An arginine projects from a helix of the target, a DUF2470 domain-containing protein from Actinomycetes, offering both a charge to pair with and a long side chain to lie against. The starting binder, an antibody Fv, meets it with a glutamate and aromatic rings.

Target sequence: MNDDHADDALLICRVLGGQPDAQRAVTHGLDSEAMHFTAWTGATSVEVSVPFDEPVHERPQLRLAVVRLHDRACDAAGLPRRAH

Starting Fv: VH: QVQLVQSGAEVKKPGASVKVSCKASGYSFKVFFLHWVRQAPGQGLEWMGTIFPFNGKTNYAQKFQGRVSMTRDTSTSTVYMELSSLRYEDTAVYYCAREKIGSDPSSGEYFVAGLGYWGQGTLVTVSS VL: QSVLTQPASVSGSPGQSITISCTGTSSDVDLLDDVSWYQQHPGKAPKLMIYEVSNRPSGVSSRFSGSKSGNTASLTISGLQAEDEADYYCFSRASTGIFVFGGGTKLTVL

Predicted structure:
């Protein structure tokens, strides 16, 4: 539906998460150190963890860390960063 | 708007090679898979392979392993499909197509939603 | 023989409903969770009609619907119209990074 979803969970898994053949992805968690995804390349899933640039110490910093991770995926792919 | 514009028709002799181009516009070229699909006269659609322009990674149907090469030029937003050692049965219309990405707001999932965008096709005729 | 099996042809009269089947024969194809359907009129590029079994892209008539049961996906066209006369293909992942089309079904509207 929306072609601007290129910096989404699927993008992150493909360009940062070592799963270039992923066909579906969902974010299922995050912690002070990483975002965690489930990705599918076929019938089986794989757990994908993409570390933040630096550990997150406070909950408000978590949202910013997610934004920075999406920006890394955009930068790696040569895309403009999304406004947040 | 997404556009895929392919190079013009080709006539080749058996044993030659052909290189078909697919110029993309209207979207972020590097982050969507492009597929190549061919169709011989009166026949069905045949999947040939994919390329992910971000890193150039390719996957080819086993039938074409060793004869097909898919490459990209990110500076011109163009993907190429080269088929070598041409045979009469390689006479076909060759299409490039881009994956469509969908999302489900309720689950937060992102997924491939089929081949949503197609080039106009390139006729390659192999004849002596 | 294709990994995805479709009948070679189907026919129906205007106003009827028809169903085109697509049956998988490998473990990844047997899931058919990613199956998509394409309509192709003569001389034209294929058009995406259904994705992920049952979802319609915007601009596709609600007369087109998709479903699956076991290892068989189905495309159903209700209220059949003359312009529905075309070739129809299912498409699905065969293995990681590898895809396959069904053999195609010619729909004739009588």
């Amino acid at each position: 539906m929306n072609d601007d979803h290129a910096d989404d969970a699927l993008l992150i898994c493909r360009v940062l998460g070592g799963q270039p053949d992923a066909q579906r992805a969902v974010t299922h968690g995050l912690d002070s150190e990483a975002m965690h995804f489930t990705a599918w390349t076929g019938a089986t899933s794989v757990e994908v963890s993409v570390p933040f640039d630096e550990p997150v110490h406070e909950r408000p910093q978590l949202r910013l860390a997610v934004v920075r991770l999406h920006d890394r995926a955009c930068d790696a792919a040569g895309l403009p960063r999304r406004a947040h | 708007q997404v556009q895929l514009v392919q190079s013009g028709a080709e006539v080749k002799k058996p044993g030659a090679s052909v290189k078909v181009s697919c110029k993309a516009s209207g979207y972020s070229f590097k982050v969507f898979f492009l597929h190549w699909v061919r169709q011989a006269p009166g026949q069905g659609l045949e999947w040939m392979g994919t390329i992910f322009p971000f890193n150039g990674k390719t996957n080819y149907a086993q039938k074409f392993q060793g004869r097909v090469s898919m490459t990209r030029d990110t500076s011109t937003s163009t993907v190429y499909m080269e088929l070598s050692s041409l045979r009469y049965e390689d006479t076909a219309v060759y299409y490039c197509a881009r994956e469509k990405i969908g999302s489900d707001p309720s689950s937060g999932e992102y997924f491939v939603a089929g081949l949503g965008y197609w080039g106009q096709g390139t006729l390659v005729t192999v004849s002596s | 023989q294709s990994v995805l099996t479709q009948p070679a042809s189907v026919s129906g009269s205007p106003g009827q409903s028809i169903t085109i089947s697509c049956t998988g024969t490998s473990s990844d194809v047997d899931l058919l969770d990613d199956v998509s359907w394409y309509q192709q009129h003569p001389g034209k590029a294929p058009k995406l009609m259904i994705y992920e079994v049952s979802n319609r892209p915007s601009g596709v008539s609600s007369r087109f619907s998709g479903s699956k049961s076991g290892n068989t996906a189905s495309l159903t066209i209700s209220g059949l119209q003359a312009e529905d006369e075309a070739d129809y293909y299912c498409f699905s992942r065969a293995s990681t990074g590898i895809f396959v089309f069904g053999g195609g079904t010619k729909l004739t509207v009588l």

All structures and binding effects here are computed estimates that await experimental confirmation. Binder residues are marked HC (heavy chain) or LC (light chain), unmarked residues are the target's, and numbering is sequential along each chain. Every round modifies the incumbent, the best design so far, and only substitutions from an improved variant are kept.

## Round 1

With HC p.Phe32Tyr and HC p.Lys100Met, the binder is predicted to be tighter than the starting design and becomes the incumbent. In CDR-H1, the phenylalanine rests on Ala6, whereas the tyrosine lies against Asp3 and His5 and hydrogen-bonds to the Asp3 backbone. In CDR-H3, methionine settles against Met1, which lysine only grazes. Either the added hydroxyl or the nonpolar contact could explain the gain.

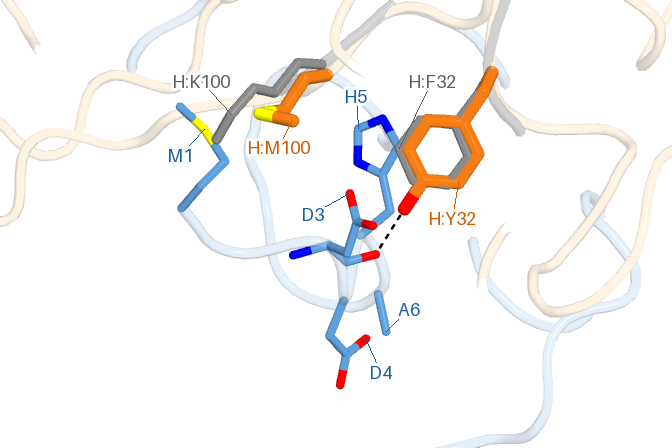
HC p.Phe32Tyr and HC p.Lys100Met, with old side chains gray, new ones orange, and target residues including Met1, Asp3 and His5 blue. Dashes in these pictures mark polar contacts in a single prediction; some don't hold up in repeat predictions, and the text doesn't count them.

## Round 2

The variant with HC p.Ser28Glu, HC p.Phe33Leu and LC p.Phe99Tyr is predicted to perform worse than the incumbent. HC Leu33 in CDR-H1 keeps the ring's contact with the helical arginine, Arg14, but loses Pro20. HC Glu28 still meets Leu79, and LC Tyr99 in CDR-L3 gains a hydrogen bond to Gln23. These mixed changes identify no clear cause.

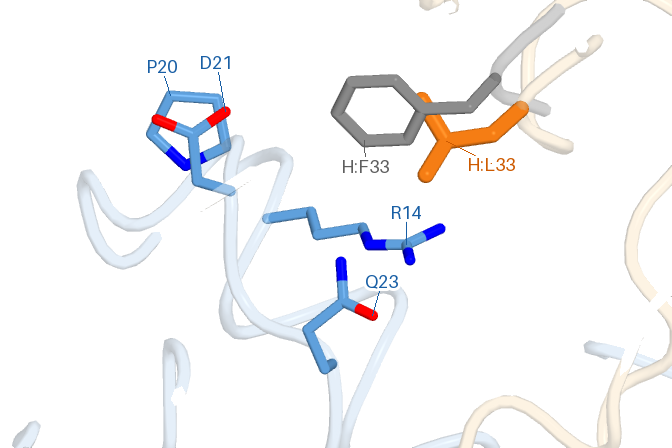
HC p.Phe33Leu beside Arg14 and Pro20.

## Round 3

What HC p.Lys30Tyr, HC p.Ile101Ser and LC p.Tyr51Arg produce is far weaker predicted binding. In the incumbent, HC Lys30 skims Ala76 and Ala77, HC Ile101 brushes Leu10 and its surroundings, and framework LC Tyr51 rests on Met1. The variant cannot be placed reliably, so lost nonpolar packing is only a conjecture.

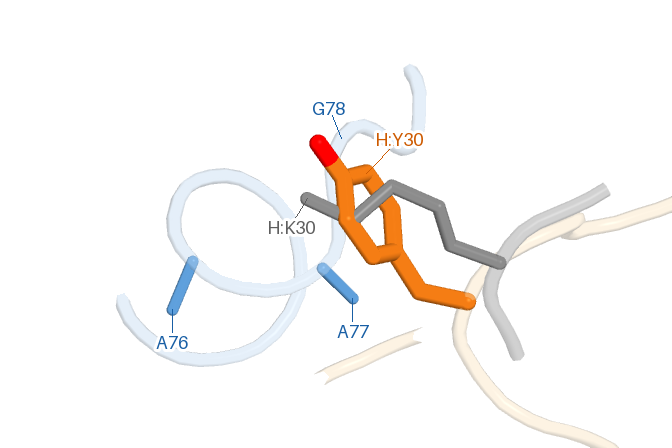
HC p.Lys30Tyr near Ala76, Ala77 and Gly78.

## Round 4

With HC p.Tyr32Leu, HC p.Phe52Gln and HC p.Ser107Gly, the binder is expected to be much looser than the incumbent. Leucine lacks the hydroxyl that HC Tyr32 offers Asp3, and glutamine removes a CDR-H2 ring that covers Arg14 and Pro20. HC Ser107 has only a faint contact with Val26 to lose. The missing aromatics are plausible causes, but no dependable structure emerges.

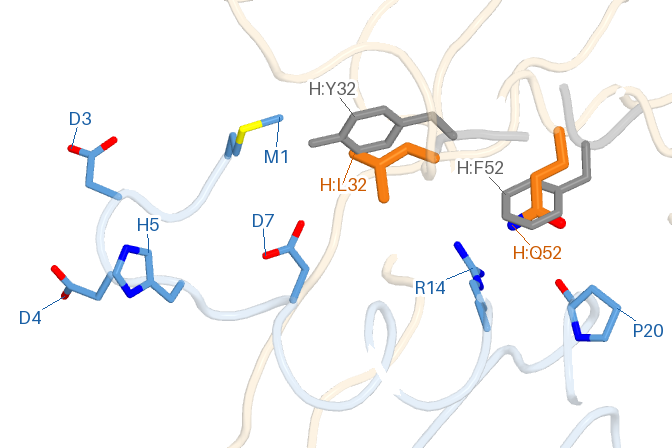
HC p.Tyr32Leu and HC p.Phe52Gln with Asp3, His5, Arg14 and Pro20.

## Round 5

Against the target, the variant with HC p.Val31Ile and HC p.Phe33Thr is predicted to perform better, and both CDR-H1 substitutions join the incumbent. HC Ile31 retains Leu11 and Leu79 but gives up Ala77. HC Thr33 leaves Pro20 and scarcely reaches Arg14, while HC Ser28 eases off Leu79. Isoleucine may suit the leucine patch, but the contacts do not explain the gain. Evidently HC position 33 can do without a ring.

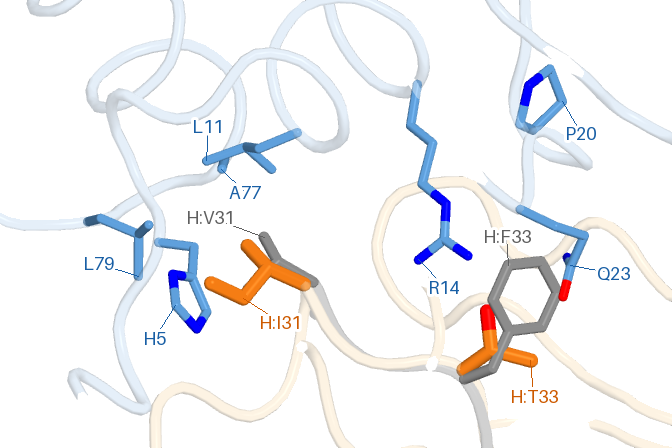
HC p.Val31Ile and HC p.Phe33Thr with Leu11, Arg14, Pro20 and Leu79.

## Round 6

What HC p.Phe54Leu and LC p.Phe99Leu produce is much weaker computed binding. HC Phe54 in CDR-H2 spans Val15, Ala76 and Ala77, whereas leucine reaches only Val15. LC Leu99 loses the ring's contact with Gln23. Leucine preserves hydrophobicity, so reach and shape probably matter at one or both sites.

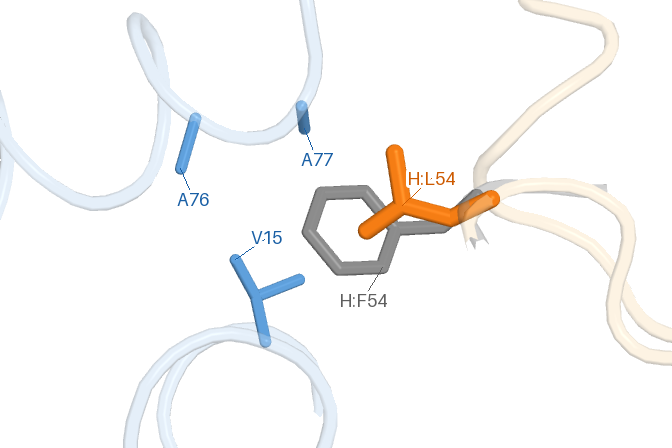
HC p.Phe54Leu beside Val15, Ala76 and Ala77.

## Round 7

With HC p.Tyr110Leu, HC p.Val112Arg and LC p.Arg93Tyr, the modelled binder is far looser than the incumbent. Beforehand, LC Arg93 meets Gly42, and CDR-H3 pairs with a target strand through backbone hydrogen bonds, HC Tyr110 to Ala25 and HC Val112 to Gln23. That tyrosine also covers Asp8, Ala9 and Leu10. New side chains could disturb this fit, although the variant's placement is too uncertain to tell.

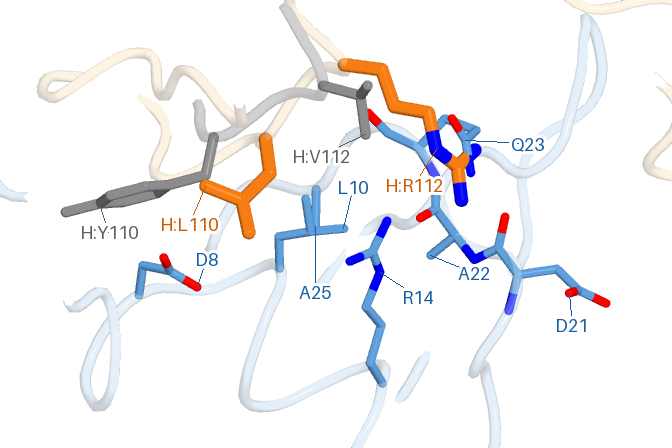
HC p.Tyr110Leu and HC p.Val112Arg, overlaid on the incumbent's pose, near Asp8, Gln23 and Ala25.

## Round 8

The variant with HC p.Ser28Arg and HC p.Val112Gln is predicted to perform far worse than the incumbent. HC Arg28 lies against Leu79 and Pro80, where serine merely brushes Leu79. HC Gln112 keeps the backbone bond and packing with Gln23, which LC Arg93 now also meets. The contacts leave the decline unexplained, though valine's preference for an extended backbone may matter.

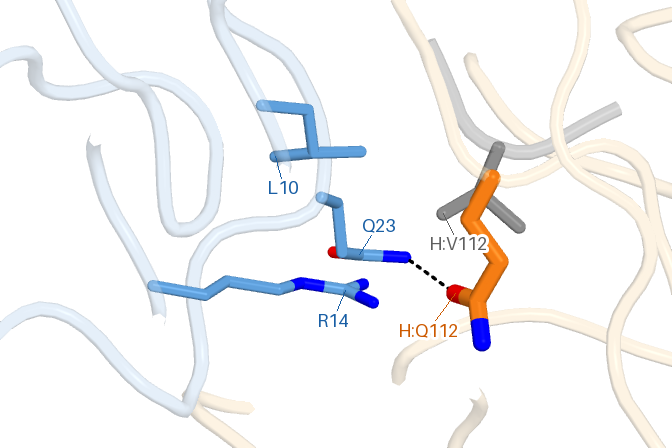
HC p.Val112Gln with Leu10, Arg14 and Gln23.

## Round 9

What HC p.Phe54Leu, HC p.Tyr110Phe and LC p.Thr96Lys produce is far weaker predicted binding. The side chain facing Val15 shrinks again, the ring over Asp8 loses its hydroxyl, and a long cation replaces the CDR-L3 threonine against Asp21 and Thr41. No trustworthy structure results, and the effects cannot be separated.

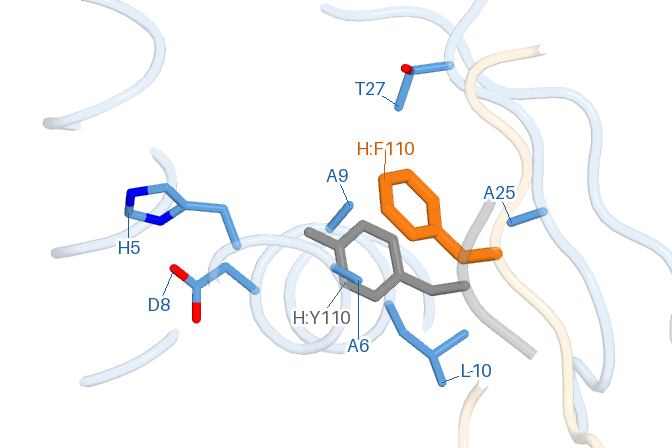
HC p.Tyr110Phe near Asp8, Ala9, Leu10 and Ala25.

## Round 10

With HC p.Tyr32Phe and HC p.Ile101Lys, the binder is expected to be looser than the incumbent. Reverting to phenylalanine forfeits the hydrogen bond and packing with Asp3, lysine abandons isoleucine's contact with Leu10, and HC Tyr110 slips off Ala9. This fits a useful hydroxyl at HC position 32, but putting charge beside a leucine could equally be responsible.

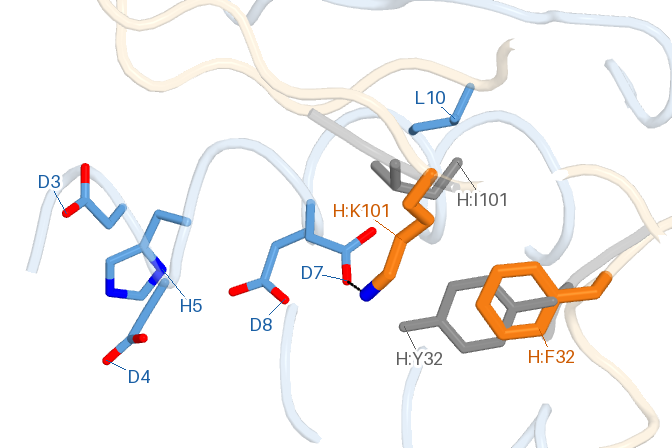
HC p.Ile101Lys and HC p.Tyr32Phe with Asp3, His5 and Leu10.

## Round 11

Against the target, the variant with HC p.Phe54Trp and LC p.Thr96Ser is predicted to perform worse than the incumbent. Tryptophan keeps Val15 and Ala76 and hydrogen-bonds to the Ala76 backbone, but loses Ala77. Serine hydrogen-bonds to Thr41 but lacks threonine's packing against Asp21 and Thr41. The new hydrogen bonds apparently do not repay the lost fit.

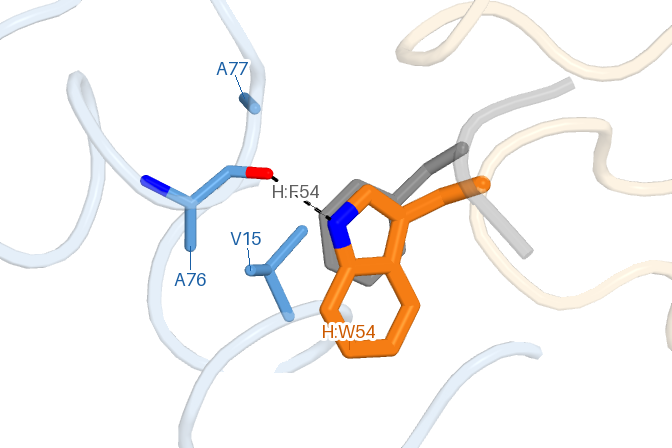
HC p.Phe54Trp beside Val15, Ala76 and Ala77.

## Round 12

What HC p.Lys57His and HC p.Phe111Tyr produce is essentially unaltered computed binding, so the incumbent stays. In CDR-H2, histidine still lies against Pro20 and Asp21, replacing lysine's salt bridge to Asp21 with a hydrogen bond. Either ring at HC position 111 rests on Arg24. Both substitutions seem to preserve the original roles.

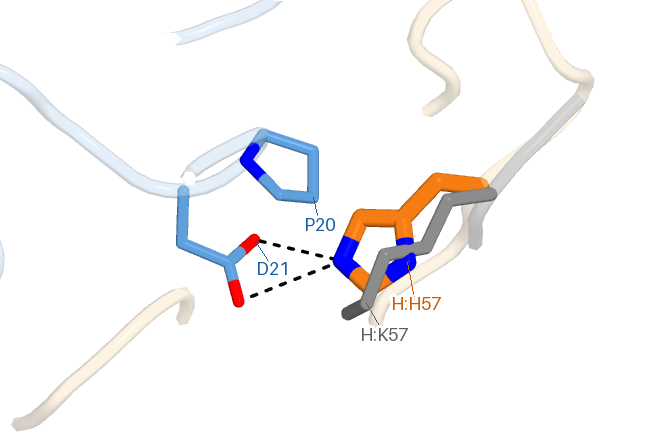
HC p.Lys57His beside Pro20 and Asp21.

## Round 13

With HC p.Phe54Gly and HC p.Tyr110Gly, the binder is predicted to be far looser than the incumbent. HC Gly54 vacates the Val15 patch, and HC Gly110 keeps its backbone bond to Ala25 but uncovers Asp8, Ala9 and Leu10. HC Phe52 also leaves Arg14 and Pro20, while HC Lys30 picks up Gly78. Backbone pairing appears unable to compensate for the missing rings, and glycine may also loosen the loops.

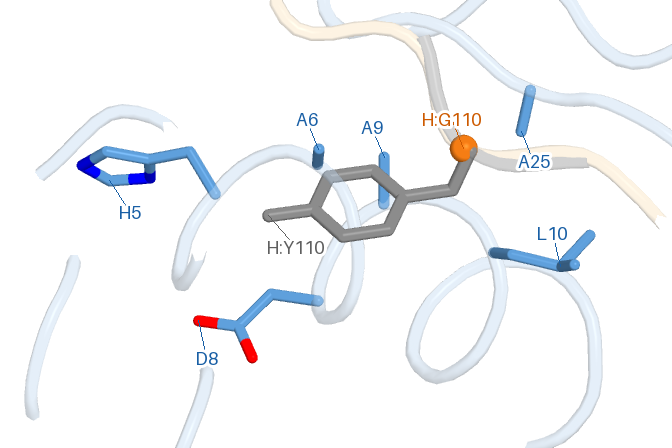
HC p.Tyr110Gly near Asp8, Ala9, Leu10 and Ala25.

## Round 14

The variant with HC p.Gly102Glu, LC p.Asp33Ala and LC p.Arg93Pro is predicted to perform better and becomes the incumbent. None of the new residues holds a steady target contact, and proline gives up arginine's contact with Gly42. However, LC Leu31 in CDR-L1 now meets Gly42 and Ala43, and LC Thr96 hydrogen-bonds to the Thr41 backbone. The benefit may be indirect, arising from reshaped light-chain loops.

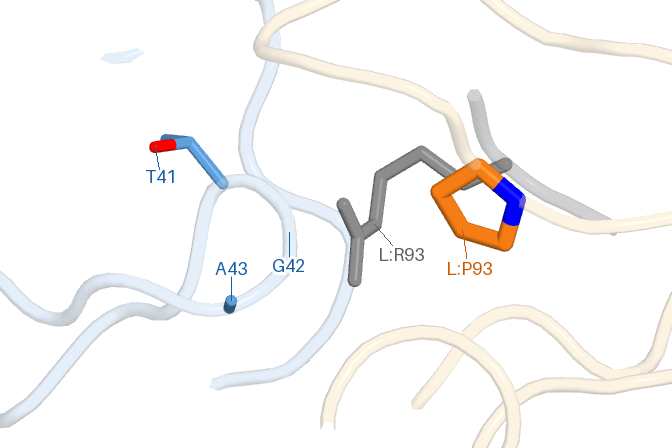
LC p.Arg93Pro near Thr41, Gly42 and Ala43.

## Round 15

What HC p.Thr33Tyr, HC p.Arg98His and LC p.Gly97Phe produce is much weaker predicted binding. In the incumbent, HC Thr33 grazes Arg14, LC Gly97 skims Asp21, and HC Arg98 has no lasting target contact. Crowding by the new rings or altered support for CDR-H3 is conceivable, but the variant gives no reliable structure to inspect.

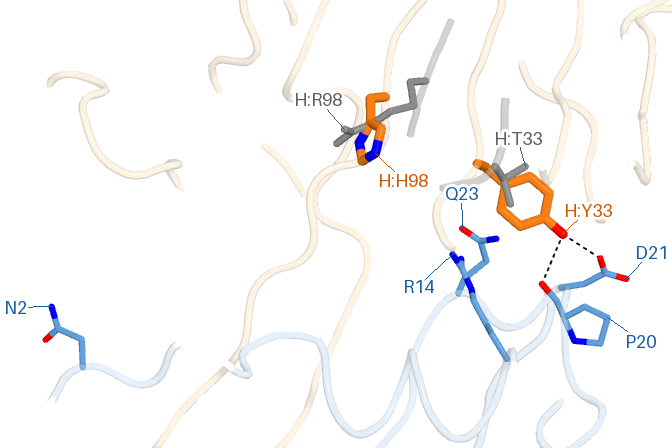
HC p.Thr33Tyr and HC p.Arg98His with Arg14, Pro20 and Asp21.

## What the predictions favor

The best design is that of round 14, predicted to bind far better than the start. It carries HC p.Val31Ile, HC p.Phe32Tyr, HC p.Phe33Thr, HC p.Lys100Met, HC p.Gly102Glu, LC p.Asp33Ala and LC p.Arg93Pro.

Final Fv: VH: QVQLVQSGAEVKKPGASVKVSCKASGYSFKIYTLHWVRQAPGQGLEWMGTIFPFNGKTNYAQKFQGRVSMTRDTSTSTVYMELSSLRYEDTAVYYCAREMIESDPSSGEYFVAGLGYWGQGTLVTVSS VL: QSVLTQPASVSGSPGQSITISCTGTSSDVDLLADVSWYQQHPGKAPKLMIYEVSNRPSGVSSRFSGSKSGNTASLTISGLQAEDEADYYCFSPASTGIFVFGGGTKLTVL

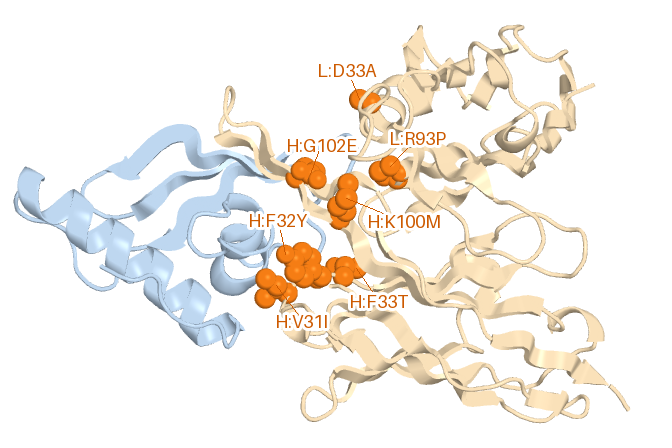
The final complex, with the target pale blue, the binder pale orange, and side chains that differ from the start as orange spheres.

Because substitutions always come in groups, individual preferences remain inferences. The predictions favor closely fitted nonpolar side chains: HC Phe54 across Val15, Ala76 and Ala77, HC Ile31 against Leu11 and Leu79, HC Ile101 on Leu10, and HC Phe52 over Arg14 and Pro20. Along the target strand, they favor backbone pairing through aromatic HC Tyr110 and β-branched HC Val112, with phenylalanine or tyrosine between them and LC Phe99 against Gln23.

The modelled interface also pairs acids with the target's arginines, HC Glu99 with Arg14 and both HC Glu109 and LC Asp34 with Arg24, although no round varies these acids. Asp21 accepts lysine or histidine at HC position 57, alongside HC Asn59, while LC Leu31 and LC Thr96 hold the Thr41 loop.

The predictions argue against shrinking or enlarging HC Phe54, stripping the ring from HC Phe52 or HC Tyr110, and placing polar or charged side chains at HC positions 101 and 112. They give no reason to trade close packing for an extra hydrogen bond.